The target is a DUF4352 domain-containing protein from Agromyces.

Target sequence: MATKPNLVALAAAGAAVTMMLSGCSSAGPETKKVGESATFDIAVGESKLPVEVAVTSLEEAPAELAEAYADGDEVWFADIDFRYTGDAVDDPATLNILFSGIYAELANGDYLDTTFIGMEECGGAAGGSPTEIVEALASGETVSGCFPLSSDGDNGVTGVYVGSSNFDGGVVWRP

Starting minibinder sequence: GFYLNFQGGESRRASRQIRKDFARVLRLAKTEEEALEIYRRYVDYALGIYDEDIREEALEFLRGLYERKVAALQ

Co-folded model of the target and the binder:
Amino acid sequence: MATKPNLVALAAAGAAVTMMLSGCSSAGPETKKVGESATFDIAVGESKLPVEVAVTSLEEAPAELAEAYADGDEVWFADIDFRYTGDAVDDPATLNILFSGIYAELANGDYLDTTFIGMEECGGAAGGSPTEIVEALASGETVSGCFPLSSDGDNGVTGVYVGSSNFDGGVVWRP
Amino acid sequence: GFYLNFQGGESRRASRQIRKDFARVLRLAKTEEEALEIYRRYVDYALGIYDEDIREEALEFLRGLYERKVAALQ
Repeated sequence: MATKPNLVALAAAGAAVTMMLSGCSSAGPETKKVGESATFDIAVGESKLPVEVAVTSLEEAPAELAEAYADGDEVWFADIDFRYTGDAVDDPATLNILFSGIYAELANGDYLDTTFIGMEECGGAAGGSPTEIVEALASGETVSGCFPLSSDGDNGVTGVYVGSSNFDGGVVWRP
Repeated sequence: GFYLNFQGGESRRASRQIRKDFARVLRLAKTEEEALEIYRRYVDYALGIYDEDIREEALEFLRGLYERKVAALQ
């Protein structure tokens, strides 16, 4: 019984044979090249928070850092610009959740939460306190941050996913 | 730099990631001074967890693992 958890997916495999002609039905999230912006909603529970996001840089961290902290894994630094494009919020602090939707894309297609390894070396978010950052977002300003990403064993970092924690919707940036 | 602040389920994710990364980096420490520096850094990260109960749980995990590491280095 549990060995076929996606029997709907097996019926969709029949539809996937049909949908081979349409291709896009099997596609993952929308993709962008590093440097391009995307306008989409980040889903948080039942809410959708409209944003404009650009991963402006994705570069491997200095080798010394990876050797010292990541126990043989790769560490990458992603620079990301965020702009909240939705309606005014009563409490700007609620916008902090926008930073929860950042993941490394790995070579095997998996997504992995950002790492704290390299956070100090990444330079942190563009200036200001956490309060200043969410107030800037609530004002419609673009906020920039640096987010360290880690590989998972043999599965290296291939991109940055920004979106929902269920990975439905959202956007992946690749070099 | 800013750290992620989480509410509810996102605080759990932050706690799990902080504890995982701490354990990885702490294992590499060769001296008590290195272990203390790592411990202080990760305490700062855990203080950014929004949910108080999850934050205290993470801090307790960090302290316990740190104390075991220091004992092993002696």

All structures and effects on binding described here were predicted by computer, not measured.

The first mutant put asparagine in place of the binder's Gly1, and the modelled interface improved. Glycine had grazed the target's Gly123, Gly124 and Ala125, while asparagine brushed Glu120. Such faint contacts do not explain the gain. The swap was kept.

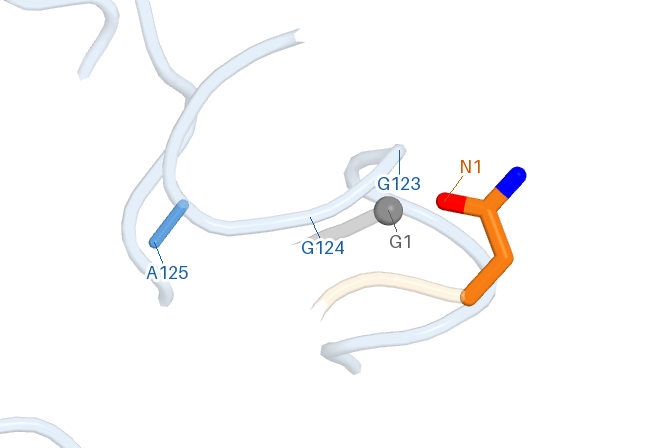
Asparagine in place of Gly1 near Gly123, Gly124 and Ala125, with the old side chain gray, the new one orange and target residues blue. Here and below, any dashes link polar atoms that lie close in one sampled model; a bond that most other predictions lack is treated as absent in the text.

With tyrosine in place of Arg41, in the binder's second helix, predicted affinity fell sharply. Arginine had rested against the target's Glu120, and the mutant could not be placed reliably. A positive charge probably suits this acidic patch better than a neutral ring. Arg41 stayed.

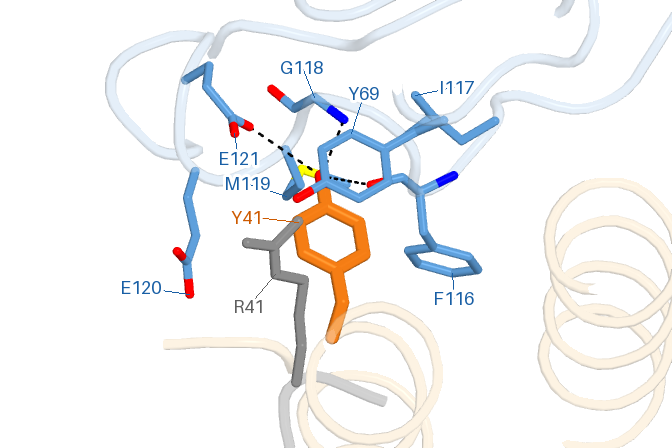
Tyrosine in place of Arg41, with target residues including Glu120 and Glu121.

Methionine in place of Asn5, together with serine in place of Asp21, was computed to be highly unfavorable. Asn5 had hydrogen-bonded through its backbone to the target's Asn96, and Asp21, in the first helix, to Thr115 and the backbone of Phe116. Serine may be too short to replace aspartate, but the pose was uncertain and neither swap was tested alone. Both were dropped.

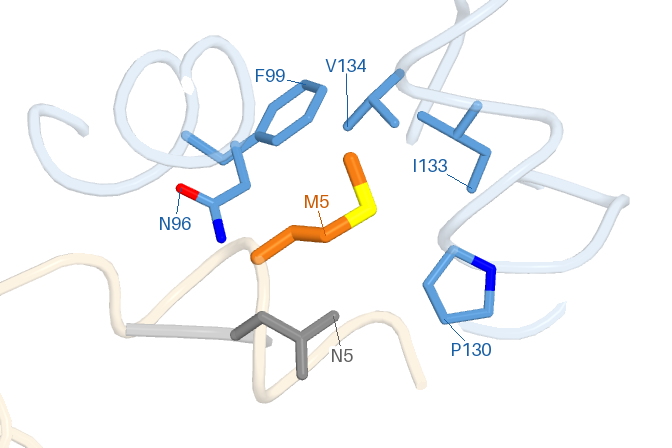
Methionine in place of Asn5, with the target's Asn96, Phe99 and Ile133.

Next came valine in place of Ile18 and histidine in place of Tyr42. Predicted binding was greatly reduced, with no dependable pose. Both original residues, on separate helices, had leaned against the target's Phe116. Smaller side chains may cover that ring poorly, though either swap could be responsible. Neither was retained.

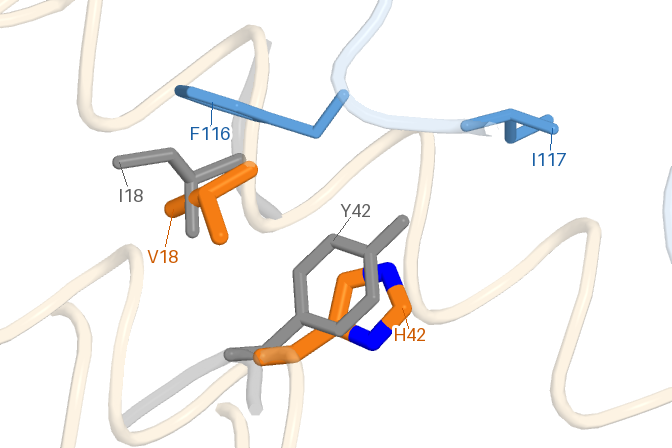
Valine in place of Ile18 and histidine in place of Tyr42, beside the target's Phe116 and Ile117.

Proline in place of Phe6, with glutamate in place of Ala71, was predicted to improve binding. Phe6, in the binder's N-terminal loop, had lain against the target's Ser100, whereas proline nestled among Thr114, Phe116, Met119 and Phe147. The binder's Phe2 also gained a backbone hydrogen bond to the target's Ala125. Position 71, in the third helix, made no lasting contact before or after, so proline is the likelier cause, although it was not isolated. This mutant became the best design so far.

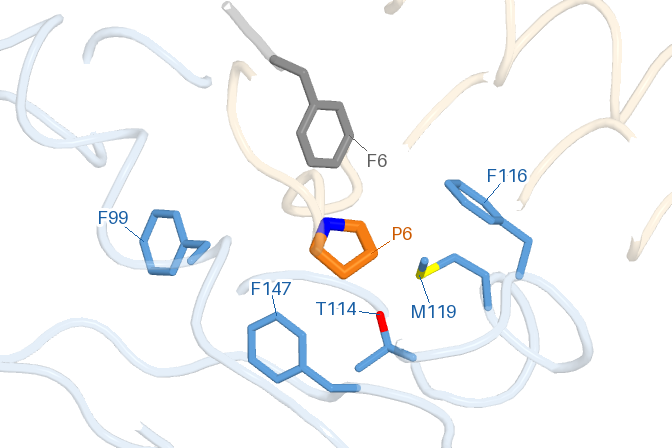
Proline in place of Phe6, with the old binder overlaid on the new pose, near the target's Thr114, Phe116, Met119 and Phe147.

Alanine in place of the new Pro6 made the modelled interface deteriorate badly. Alanine only skimmed the target's Phe116, and the binder's Phe2 lost touch with the target's Pro130. Proline's ring probably both fills this largely hydrophobic site and stiffens the loop, so that its neighbors stay seated. Pro6 remained.

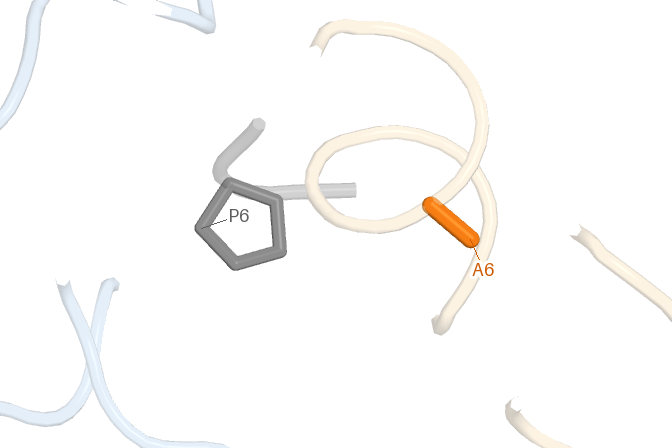
Alanine in place of Pro6, with the old binder overlaid on the new pose and no target residue close enough to draw.

Glutamate in place of Leu4 was predicted to impair binding severely. Leucine had sat among the target's Phe99, Ala125, Ile133 and Phe147. Glutamate found no steady contact, the pose shifted, and the binder's Phe2 lost its backbone hydrogen bond. Burying a charge among nonpolar groups is costly, which may explain the displacement. The swap was discarded.

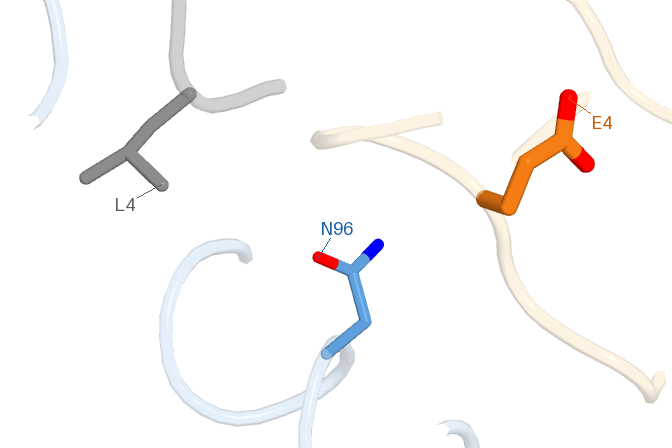
Glutamate in place of Leu4, with the old binder overlaid on the new pose, near the target's Asn96.

Predicted affinity decreased with leucine in place of Gln7 and phenylalanine in place of Val25. Glutamine's hydrogen bonds to the target's Thr114 gave way to leucine's contacts with Ser100 and Asp113. In the first helix, valine had touched the target's Tyr69 and Ile117, but phenylalanine reached only Ile117. Either change could account for the decline, and both were set aside.

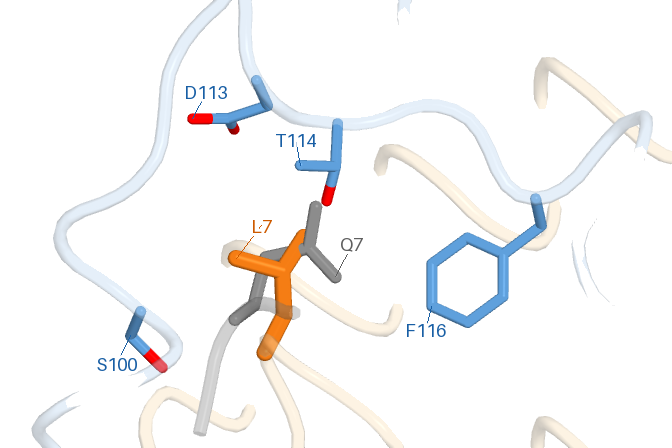
Leucine in place of Gln7, with the target's Ser100, Asp113, Thr114 and Phe116.

Serine in place of Tyr45, in the second helix, was computed to be strongly unfavorable, and the mutant's position on the target was uncertain. Tyrosine had covered the target's Phe116 and Met119, a nonpolar surface that a small polar side chain would probably leave exposed. Tyr45 was retained.

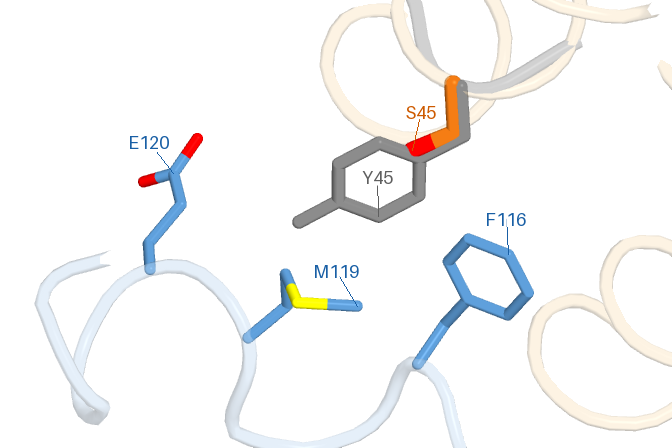
Serine in place of Tyr45, overlaid on the earlier pose, with the target's Phe116, Met119 and Glu120.

Another mutant combined threonine in place of Gly8 with leucine in place of Arg13. Predicted binding dropped steeply, and no trustworthy pose emerged. Gly8, in the loop, had only grazed the target's Asn96 and Ser100. Arg13, in the first helix, had formed a salt bridge with Asp113 and hydrogen bonds to Tyr103 and the backbone of Ser100. Leucine can supply none of these, though losing glycine's flexibility may also have mattered. Neither swap went forward.

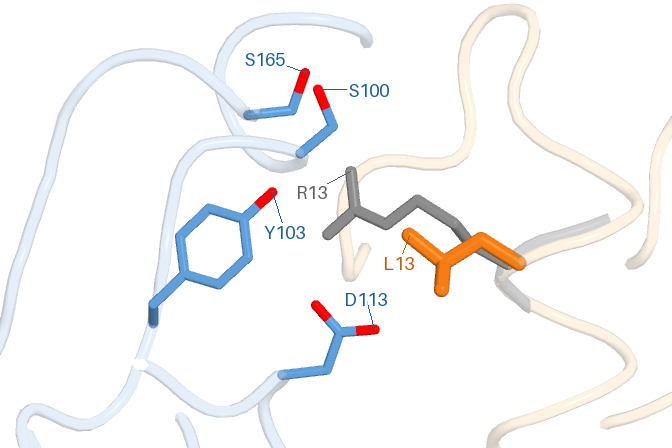
Leucine in place of Arg13, overlaid on the earlier pose, with the target's Ser100, Tyr103 and Asp113.

With asparagine in place of Tyr3, the modelled interface deteriorated. Tyrosine had lain along the target's Met119 and Glu120, while asparagine met Phe116 instead. The binder's Phe2 and Leu4 both lost contacts with the target's Ala125, suggesting that the aromatic ring helps position the loop. Tyr3 stayed.

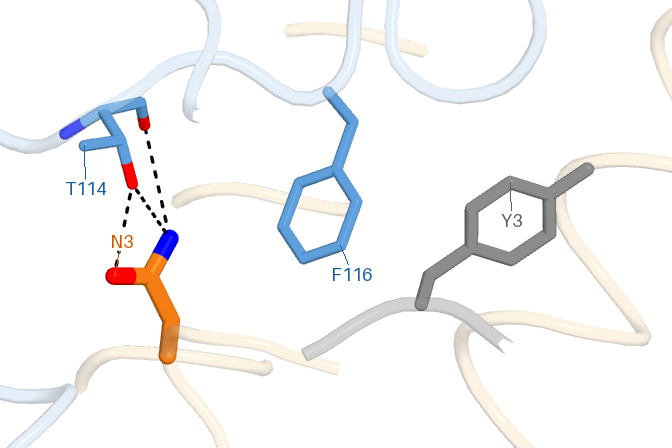
Asparagine in place of Tyr3, with the old binder overlaid on the new pose, near the target's Thr114 and Phe116.

Glutamine in place of Arg13 was predicted to impair binding. It hydrogen-bonded to the target's Asp113, but the salt bridge and the bonds to Ser100 and Tyr103 disappeared. Polarity alone seems insufficient here without arginine's reach and charge. The swap was rejected.

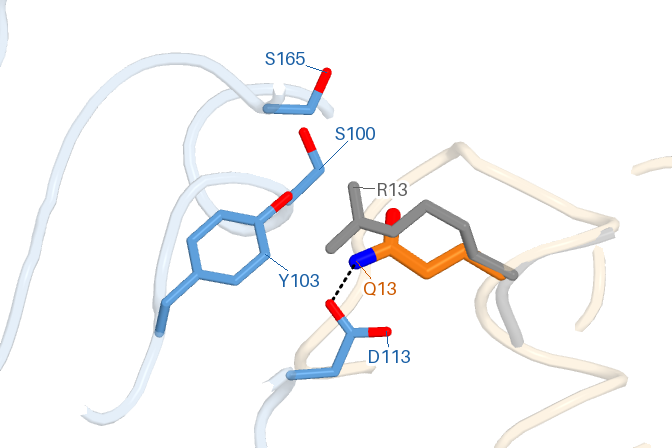
Glutamine in place of Arg13, with the target's Ser100, Tyr103 and Asp113.

For phenylalanine in place of Gln7, predicted affinity increased. The hydrogen bonds to the target's Thr114 were lost, but the new residue lay against Asp113 and Phe116 and bonded through its backbone to Ser100. Reaching Phe116, which leucine had not done in the earlier double mutant, may be the ring's advantage. This became the best design so far.

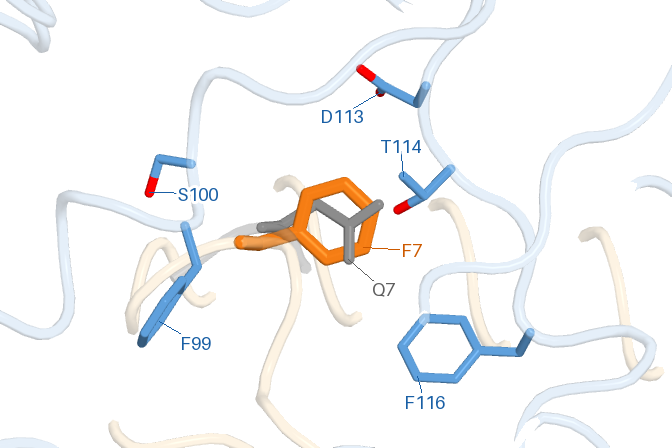
Phenylalanine in place of Gln7, with the target's Ser100, Asp113, Thr114 and Phe116.

Glutamate in place of Ile18 reduced predicted binding. Like isoleucine, it touched the target's Phe116, but the binder's Ile38 lost contact with the target's Tyr69. A carboxylate is probably a poorer partner for the aromatic ring than a branched hydrocarbon. Ile18 was kept.

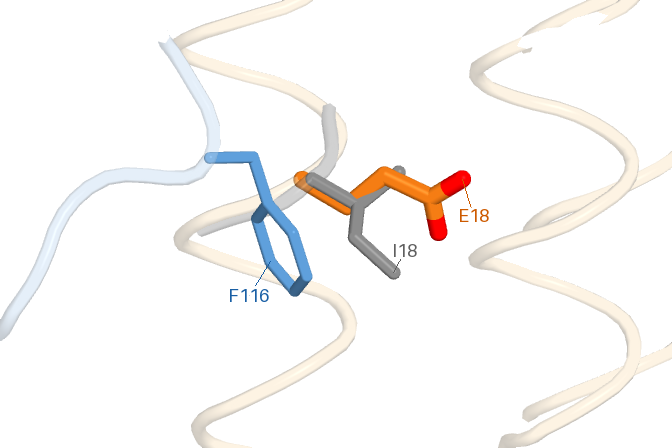
Glutamate in place of Ile18, beside the target's Phe116.

Phenylalanine in place of Leu4 left predicted binding essentially unchanged. The ring preserved the contacts with the target's Phe99, Ile133 and Phe147 and exchanged Ala125 for Gly145. The pocket apparently accepts either hydrophobic side chain, with no benefit from extra bulk. Leu4 remained.

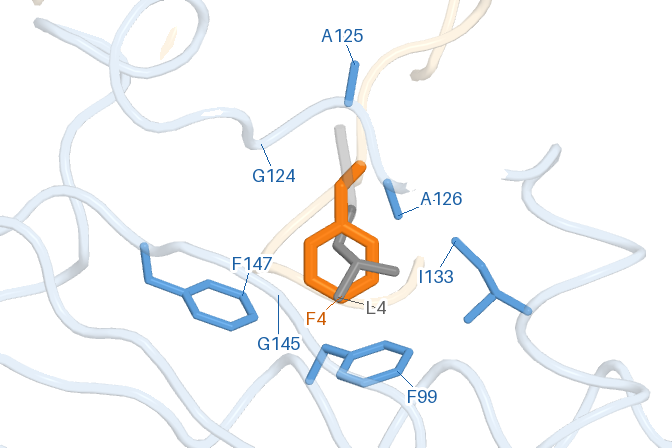
Phenylalanine in place of Leu4, with the target's Phe99, Ile133, Gly145 and Phe147.

The best design overall carried Asn1, Pro6, Phe7 and Glu71. Its interface was modelled with confidence, and its predicted binding was far better than that of the starting design.

Final sequence: NFYLNPFGGESRRASRQIRKDFARVLRLAKTEEEALEIYRRYVDYALGIYDEDIREEALEFLRGLYERKVEALQ

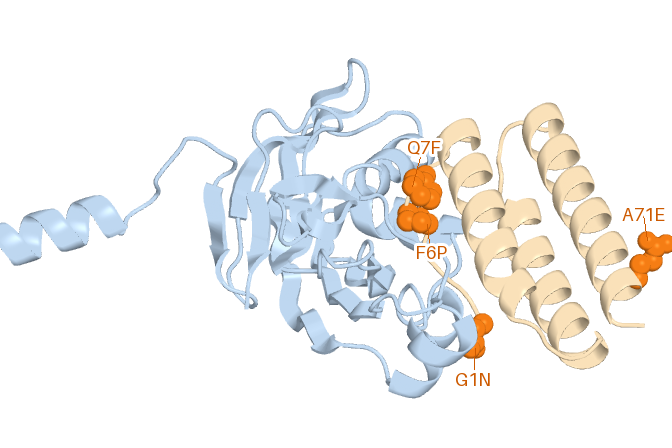
The final complex, with the target pale blue, the binder pale orange and side chains that differ from the start as orange spheres.

Against this target, the predictions favor a binder whose N-terminal loop fits the nonpolar surface around the target's Phe99, Phe116, Met119 and Phe147. That means tyrosine at binder position 3, leucine or phenylalanine at 4, proline at 6 and phenylalanine at 7. From the helices, they favor hydrophobic Ile18 and aromatic Tyr45 against the target's Phe116, with Arg13 facing Asp113 and Arg41 facing Glu120 and Glu121. The binder's Asp21, Val25 and Tyr42 also line the interface and seem worth preserving, although they were changed only in pairs with other swaps. The predictions weigh against negative charge at positions 4 and 18, smaller side chains at 3, 6 and 45, and neutral replacements for Arg13 or Arg41.